# Fitting a nanobody to a bacterial DUF3795 domain

A surface that mixes oily and polar groups sets a binder two tasks: covering the hydrophobic side chains, and finding partners for any polar groups it takes away from water. This site on a bacterial DUF3795 domain-containing protein posed both. It presented aromatic W36, F62, Y64 and Y68, nonpolar L10, M39, I94 and V98, and polar E70, Q100 and H101, most of them on helices.

Target sequence: MKQLIACCGLDCESCDARIATVKNDDELREKTAQKWSAMNNAPEITAATINCMGCRADGVKFAYCSDYCEIRKCVSGKGFNTCGDCDELDSCQIVGAVLQHAPGARENLM

Starting nanobody (VHH): DVQLQASGGGSVQAGGSLRLSCVASQNSSYFFAVGWYRQVPGSQRERVALILFFHADYAGSVEGRFTISRDNAKNSIYLQMNNLKPEDSAVYYCRAIGTRDYWGQGTQVTVSS

Backbone model:
Amino acid sequence: MKQLIACCGLDCESCDARIATVKNDDELREKTAQKWSAMNNAPEITAATINCMGCRADGVKFAYCSDYCEIRKCVSGKGFNTCGDCDELDSCQIVGAVLQHAPGARENLM
Amino acid sequence: DVQLQASGGGSVQAGGSLRLSCVASQNSSYFFAVGWYRQVPGSQRERVALILFFHADYAGSVEGRFTISRDNAKNSIYLQMNNLKPEDSAVYYCRAIGTRDYWGQGTQVTVSS
Repeated sequence: MKQLIACCGLDCESCDARIATVKNDDELREKTAQKWSAMNNAPEITAATINCMGCRADGVKFAYCSDYCEIRKCVSGKGFNTCGDCDELDSCQIVGAVLQHAPGARENLM
Repeated sequence: DVQLQASGGGSVQAGGSLRLSCVASQNSSYFFAVGWYRQVPGSQRERVALILFFHADYAGSVEGRFTISRDNAKNSIYLQMNNLKPEDSAVYYCRAIGTRDYWGQGTQVTVSS
């Protein structure tokens, strides 16, 4: 669904935090928290913190996405829905990193 | 302005392990992507490992042997390299992407057979 496409073009339909939230799947929350906390040496990431309804959806967002994501901040600050609304999409080195490494993200922004 | 400084390289025998570190001069919480790249003289710089948001992606040649991680409290990015092979010998560069695209100066890894 277009509402599940993140500001950067990633598909929140496949995000483990969103899936765990919408299915209320505590086993997936725990697995996701173990993976993300180890990757980032962030013991504050626990199963209880794995909550997200999606980057652009109403509701709770995982703390990184709400507090730190520069792409989401840029989109919001310009009043856009996604980076697809930006005239500089093809030359942007920031979201360009996402588009380079994530299959289909550019098409999702169209 | 952010500066990245890589360290932890050195010489090791095949089968050995090394841990690379990269320290950012400012708060690394804003980087949505961090990675390690390597280059042998005469070749292009190639991606070894990248964390994009919460997904780690590895070059096929290192998958299962290398692990990328980060520690935002220490403004640091790490590469744990296990079961090293002579073909892993290269200069390793860290990369961080937030409001701008930053590169470290590199650290030499040499694996002898």

All structures and binding outcomes here came from computed models, not from measurement. Residues are numbered sequentially along each chain, without an antibody numbering scheme.

In the starting model, the binder's CDR1 lay against target Y68 and the patch around I94, while CDR2 reached target L10, W36, F62 and Y64. CDR3 met target E70 and A97, and the backbone of framework R70 hydrogen-bonded to that of target M39 and N41. Every mutation was in the binder, and each design was built on and compared with the template, the best sequence so far.

## The hydrophobic contacts of CDR1 and CDR2

Design 1 combined Y to T at position 30, F to Q at position 54 and G to E at position 98. Predicted affinity was far lower. Binder Y30 had rested on target Y68, F54 had sat among target W36, F62 and Y64, and G98 had only grazed target I94. The mutant could not be placed reliably. Exchanging two rings for polar groups probably cost hydrophobic packing, although no single mutation could be blamed.

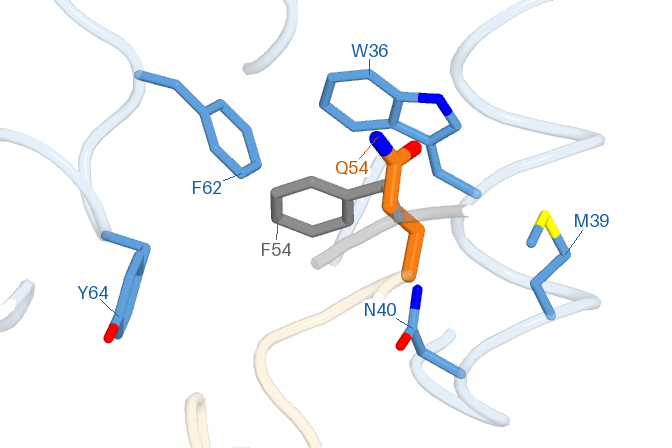
F to Q at position 54 near target W36, F62 and Y64, with the old side chain in gray, the new one in orange and target residues in blue. Here and below, any dashes link polar atoms that lie close in one sampled model; the text follows the consensus of the predictions, so the two can differ.

Design 2, F to V at position 53, was a poorer predicted binder. The ring had packed against target C8, L10, Y64 and V98, and without it the binding mode became uncertain. Valine is also hydrophobic, but is probably too short to span these residues.

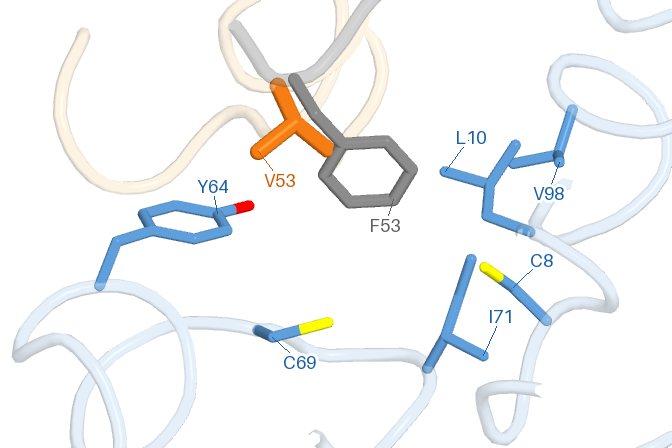
F to V at position 53, with target C8, L10, Y64 and V98.

Design 3 carried Y to F at position 30, F to V at position 32 and L to K at position 50, and was predicted to bind worse. In the template, Y30 met target Y68, F32 covered target I71, I94, A97 and V98, and L50 leaned on target H101. No dependable complex emerged. Burying a lysine charge may have been costly, but that mutation was not tested alone.

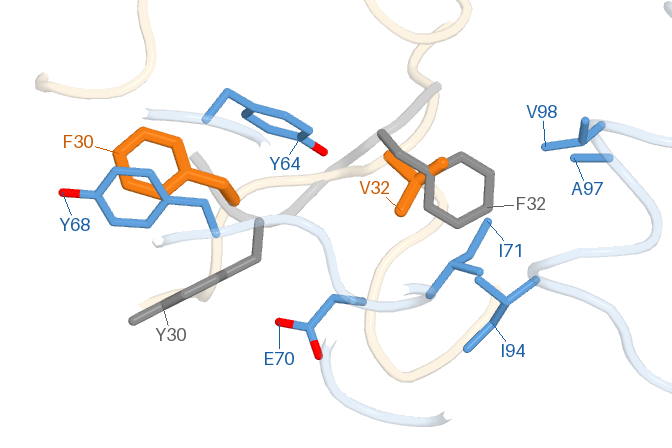
F to V at position 32 and Y to F at position 30, with target Y68, I71, I94, A97 and V98.

With Y to F at position 30, F to I at position 54 and T to L at position 99, design 4 had lower predicted affinity. The original residues had contacted target Y68, the W36/F62/Y64 cluster and E70, respectively; the new contacts were unresolved. Branched isoleucine may fit poorly among flat rings, and leucine offers a carboxylate no polar partner.

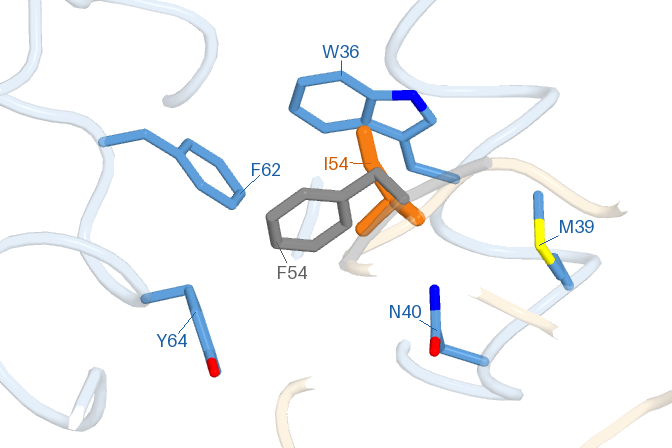
F to I at position 54, with target W36, F62 and Y64.

Design 5 introduced F to L at position 31, L to I at position 50 and F to L at position 54. It was predicted to bind worse. Binder F31 had only brushed target Y64, whereas L50 had packed on target H101 and F54 in the aromatic cluster. The model no longer settled on a convincing arrangement. Since every replacement was hydrophobic, shape seemed the likelier problem.

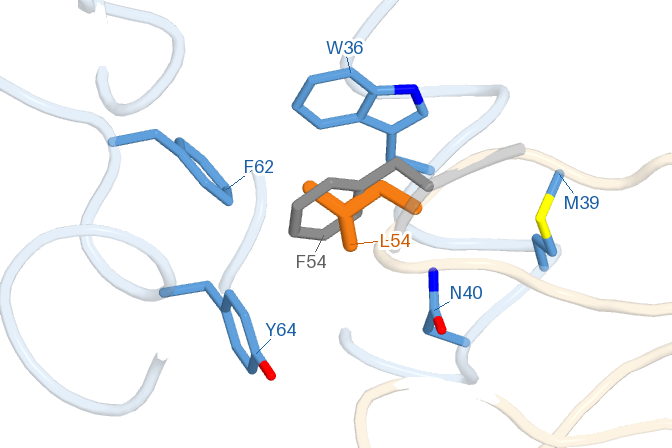
F to L at position 54, with target W36, F62 and Y64.

Design 6 made F to S at position 32, F to M at position 54 and I to T at position 97, leaving predicted affinity about the same. Binder M54 kept the packing on target W36, F62 and Y64 and added a backbone hydrogen bond to W36, perhaps because its flexible chain could follow the rings. T97 still met target A97, but S32 gave up the old hydrophobic patch and only skimmed target Y64 and A97. Elsewhere, binder A33 gained target H101 and L52 gained target L10, while T99 left target E70. Gains and losses may have cancelled, and the mutations were not carried forward.

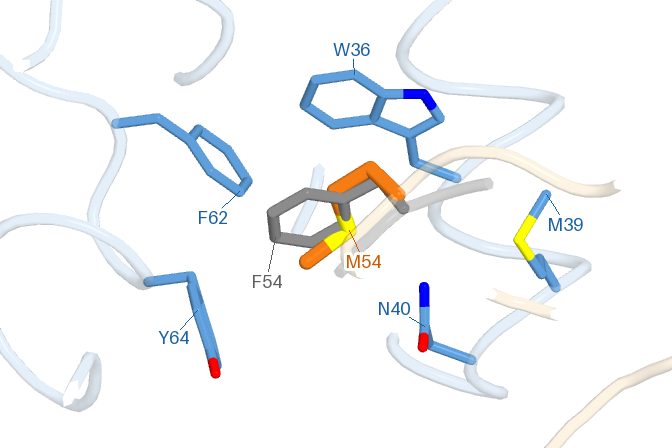
F to M at position 54, with target W36, F62 and Y64.

## Around target Y64, V98 and H101

After L to P at position 52, design 7 was a poorer predicted binder. The leucine had made only glancing contact with target V98 and H101, and the mutant's position was uncertain. Proline restricts the backbone and lacks an amide hydrogen, so it may have distorted the loop carrying binder F53 and F54.

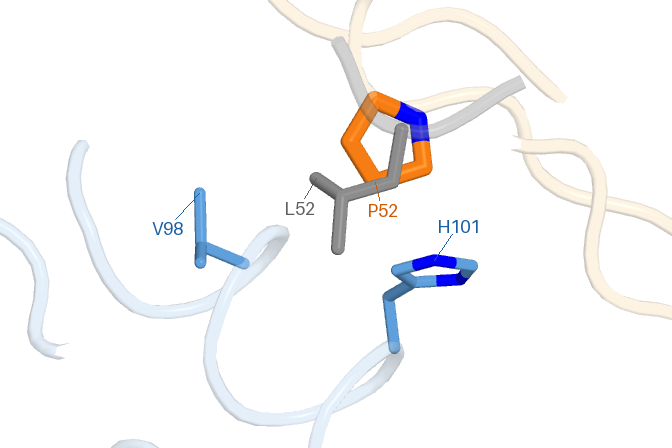
L to P at position 52, with target V98 and H101.

Design 8 changed F to Y at position 31, and predicted affinity was essentially unchanged. Either ring made only marginal contact with target Y64, so the hydroxyl apparently added little. The template kept F31.

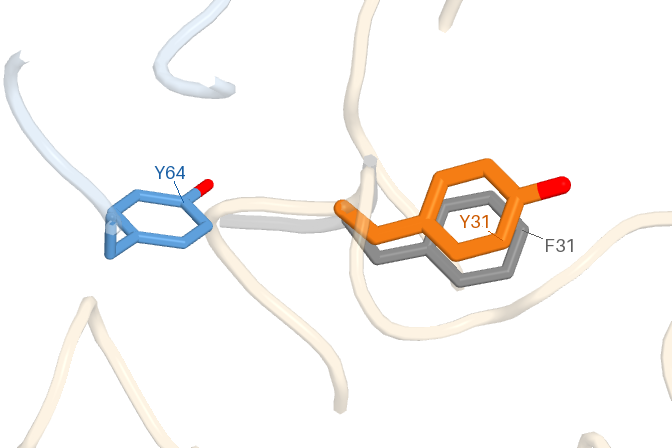
F to Y at position 31, with target Y64.

F to M at position 53 gave design 9 lower predicted affinity. The ring's packing on target C8, L10, Y64 and V98 gave way to an ill-defined complex. Methionine reaches farther than valine, yet neither stood in for phenylalanine, which suggested a need for a broad, rigid face.

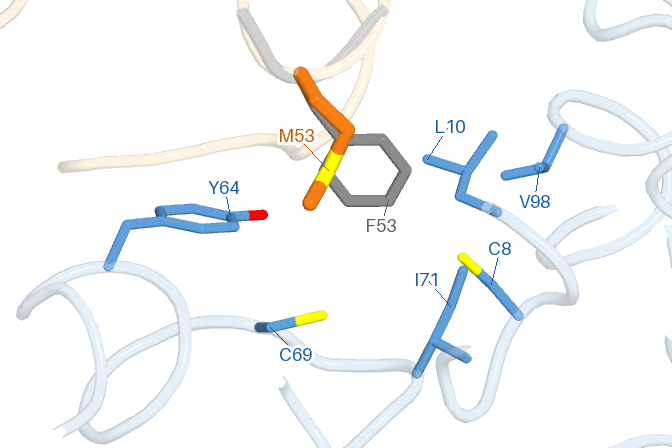
F to M at position 53, with target C8, L10, Y64 and V98.

Design 10, R to T at position 95, was predicted to bind worse. The arginine had been only in light contact with target H101, but the mutant had no trustworthy placement. The contacts did not explain this result.

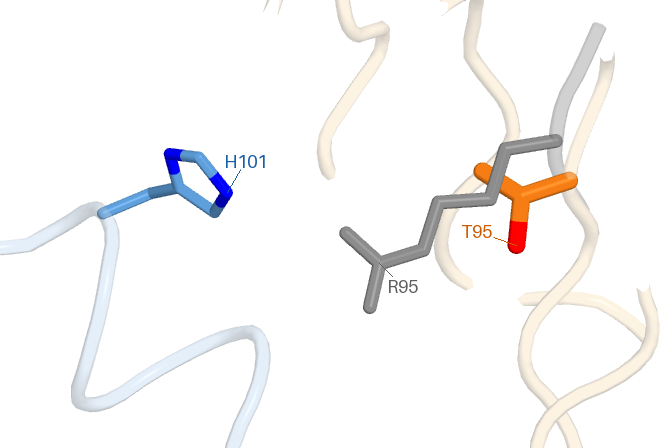
R to T at position 95, with target H101.

## The I94 patch and the W36 cluster

Design 11 joined F to Y at position 32, L to T at position 52 and F to M at position 54. Its predicted affinity was lower. Binder F32 had covered the target's I94 patch, L52 had grazed target V98 and H101, and F54 had occupied the aromatic cluster; the new geometry was indeterminate. M54 had been tolerated in design 6, so suspicion fell on its new companions, including a tyrosine hydroxyl brought to a nonpolar surface.

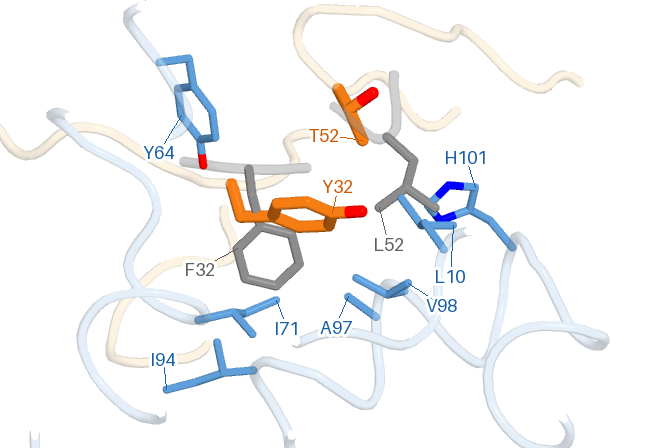
F to Y at position 32 and L to T at position 52, with target I71, I94, A97, V98 and H101.

Design 12 changed F to T at position 32 and was a better predicted binder. Where the ring had packed on target I71, I94, A97 and V98, threonine only brushed I94 and V98. Binder T99 lost its packing on target E70, but framework R70 gained a hydrogen bond to target N40. The smaller residue may have let the nanobody settle differently, a possibility consistent with the tolerated serine in design 6; the valine in design 3 was confounded by other mutations. This design became the template.

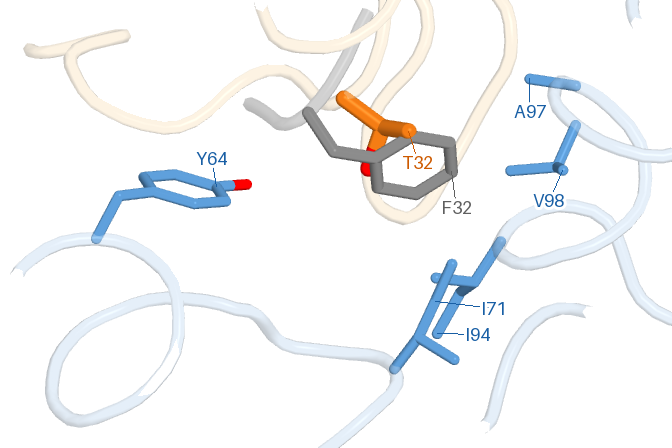
F to T at position 32, with target I71, I94, A97 and V98.

Y to W at position 30, F to Y at position 54 and R to H at position 95 made design 13 a far poorer predicted binder. Binder Y30 had contacted target Y68, F54 the aromatic cluster, and R95, faintly, target Q100 and H101. No reliable binding mode remained. The bulkier aromatics may have crowded their neighbors, though losing R95 had already been unfavorable by itself.

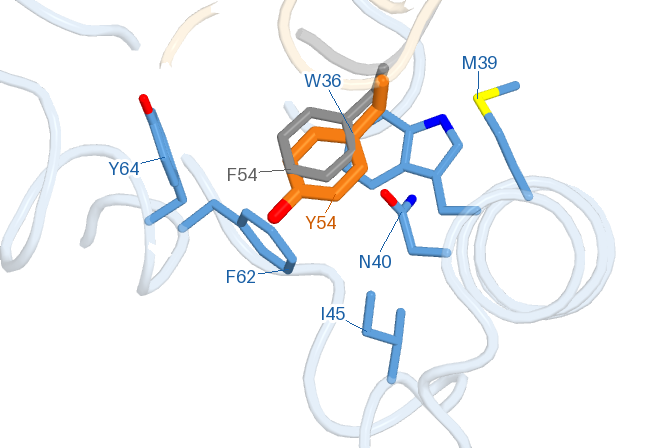
F to Y at position 54, with target W36, M39, F62 and Y64.

In design 14, F to S at position 54, predicted affinity was far lower. The phenylalanine had packed on target W36, F62 and Y64, and the serine variant could not be docked with confidence. This single mutation isolated the position's importance: a small polar group presumably left the target's rings uncovered.

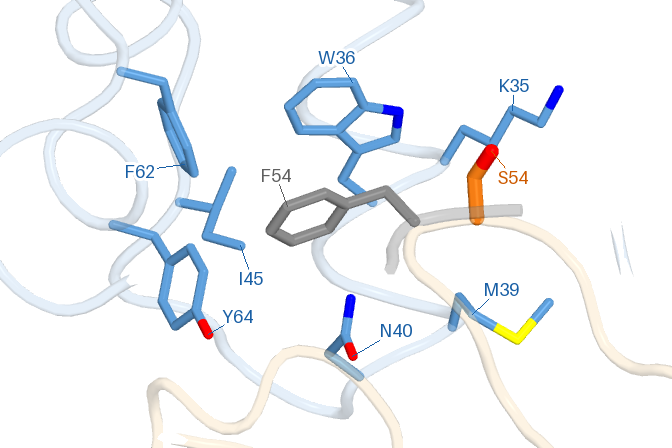
F to S at position 54, with target W36, F62 and Y64.

## CDR3 and the edges of the site

Design 15 brought together H to Y at position 55, I to N at position 97 and T to R at position 99. It was predicted to bind far better. Binder T99 had only skimmed target Q93 and I94, whereas R99 formed a salt bridge with target E70. N97 retained the packing on target A97 and added a hydrogen bond to target H101. H55 had brushed target M39, and Y55 extended that light contact to target C15, D16 and W36.

Binder T32 also gained packing on target A97, and R95 a hydrogen bond to target Q100, while R47 lost its packing on target H101. Better pairing of polar groups was a plausible explanation, but the credit could not be divided. All three mutations entered the template.

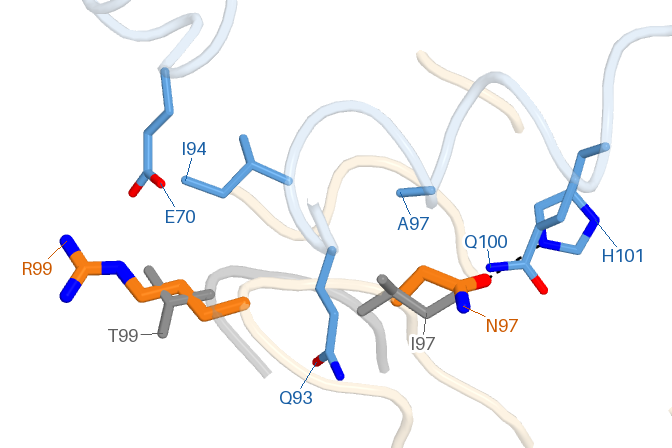
I to N at position 97 and T to R at position 99, with target E70, A97, Q100 and H101.

Design 16, Y to F at position 55, had lower predicted affinity. Phenylalanine packed on target C15 in place of tyrosine's light contacts with C15, D16, W36 and M39. The hydroxyl may have suited the partly polar surroundings, although no hydrogen bond was seen to account for the difference.

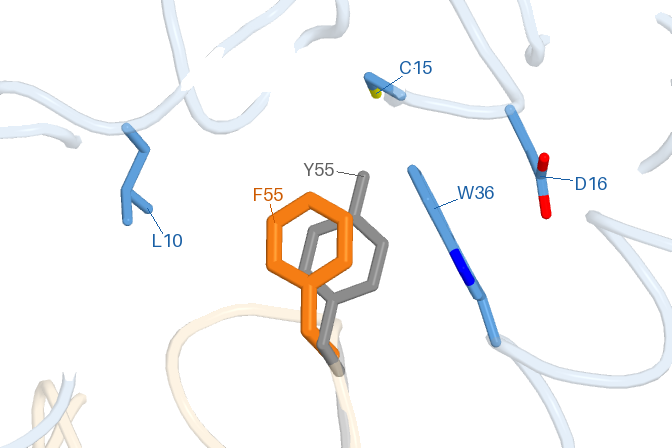
Y to F at position 55, with target C15, D16 and W36.

Design 17 combined Y to F at position 30, R to K at position 95 and G to Y at position 98, and predicted affinity was higher. Binder Y30 had packed on target Y64 and Y68; F30 met Y68 and E70 instead. G98 had only grazed target Q93 and I94, whereas Y98 lay against target E70. K95 gave up the hydrogen bond to target Q100, staying loosely near Q100 and H101.

Binder S29 gained packing on target Y68, and R99 on target I94. Binder R70 exchanged its hydrogen bond to target N40 for a backbone one to N41, while T32 lost its packing on target A97, and F54 on target N40. Fuller coverage around target E70 may have outweighed these losses, though no mutation was isolated. All three were kept.

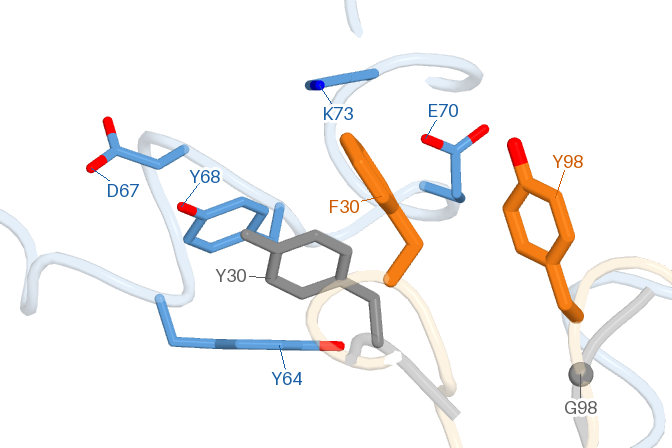
Y to F at position 30 and G to Y at position 98, with target Y64, Y68 and E70.

## The assembled interface

Design 17 was the best overall, with a confidently modelled interface and far higher predicted affinity than the start. It carried F30, T32, Y55, K95, N97, Y98 and R99.

Final sequence: DVQLQASGGGSVQAGGSLRLSCVASQNSSFFTAVGWYRQVPGSQRERVALILFFYADYAGSVEGRFTISRDNAKNSIYLQMNNLKPEDSAVYYCKANYRRDYWGQGTQVTVSS

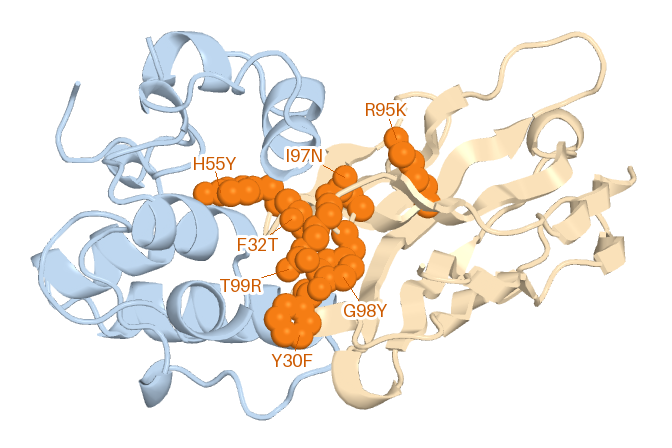
The whole final complex, with the target in pale blue, the binder in pale orange and side chains that differ from the start as orange spheres.

## What this target wants

The predictions favored a hydrophobic center built on binder F53, against target L10, Y64, C69 and V98, and F54, among target W36, F62 and Y64. Methionine was tolerated at position 54 in one combination. Binder L50, I51 and L52 added packing on target H101, M39 and V98, respectively. In the framework, R47 hydrogen-bonded to target H101 and the R70 backbone paired with target M39 and N41.

Around that center, the models preferred small threonine over phenylalanine at binder position 32 and tyrosine over phenylalanine at 55. With support only from combinations, they also favored a ring at 30 against target Y68, asparagine at 97 beside target A97, and Y98 and positively charged R99 at target E70. Position 95 was best left long and basic.

The predictions argued against replacing the ring at binder position 53, putting a small polar residue at 54, introducing proline at 52 or shortening 95 to threonine.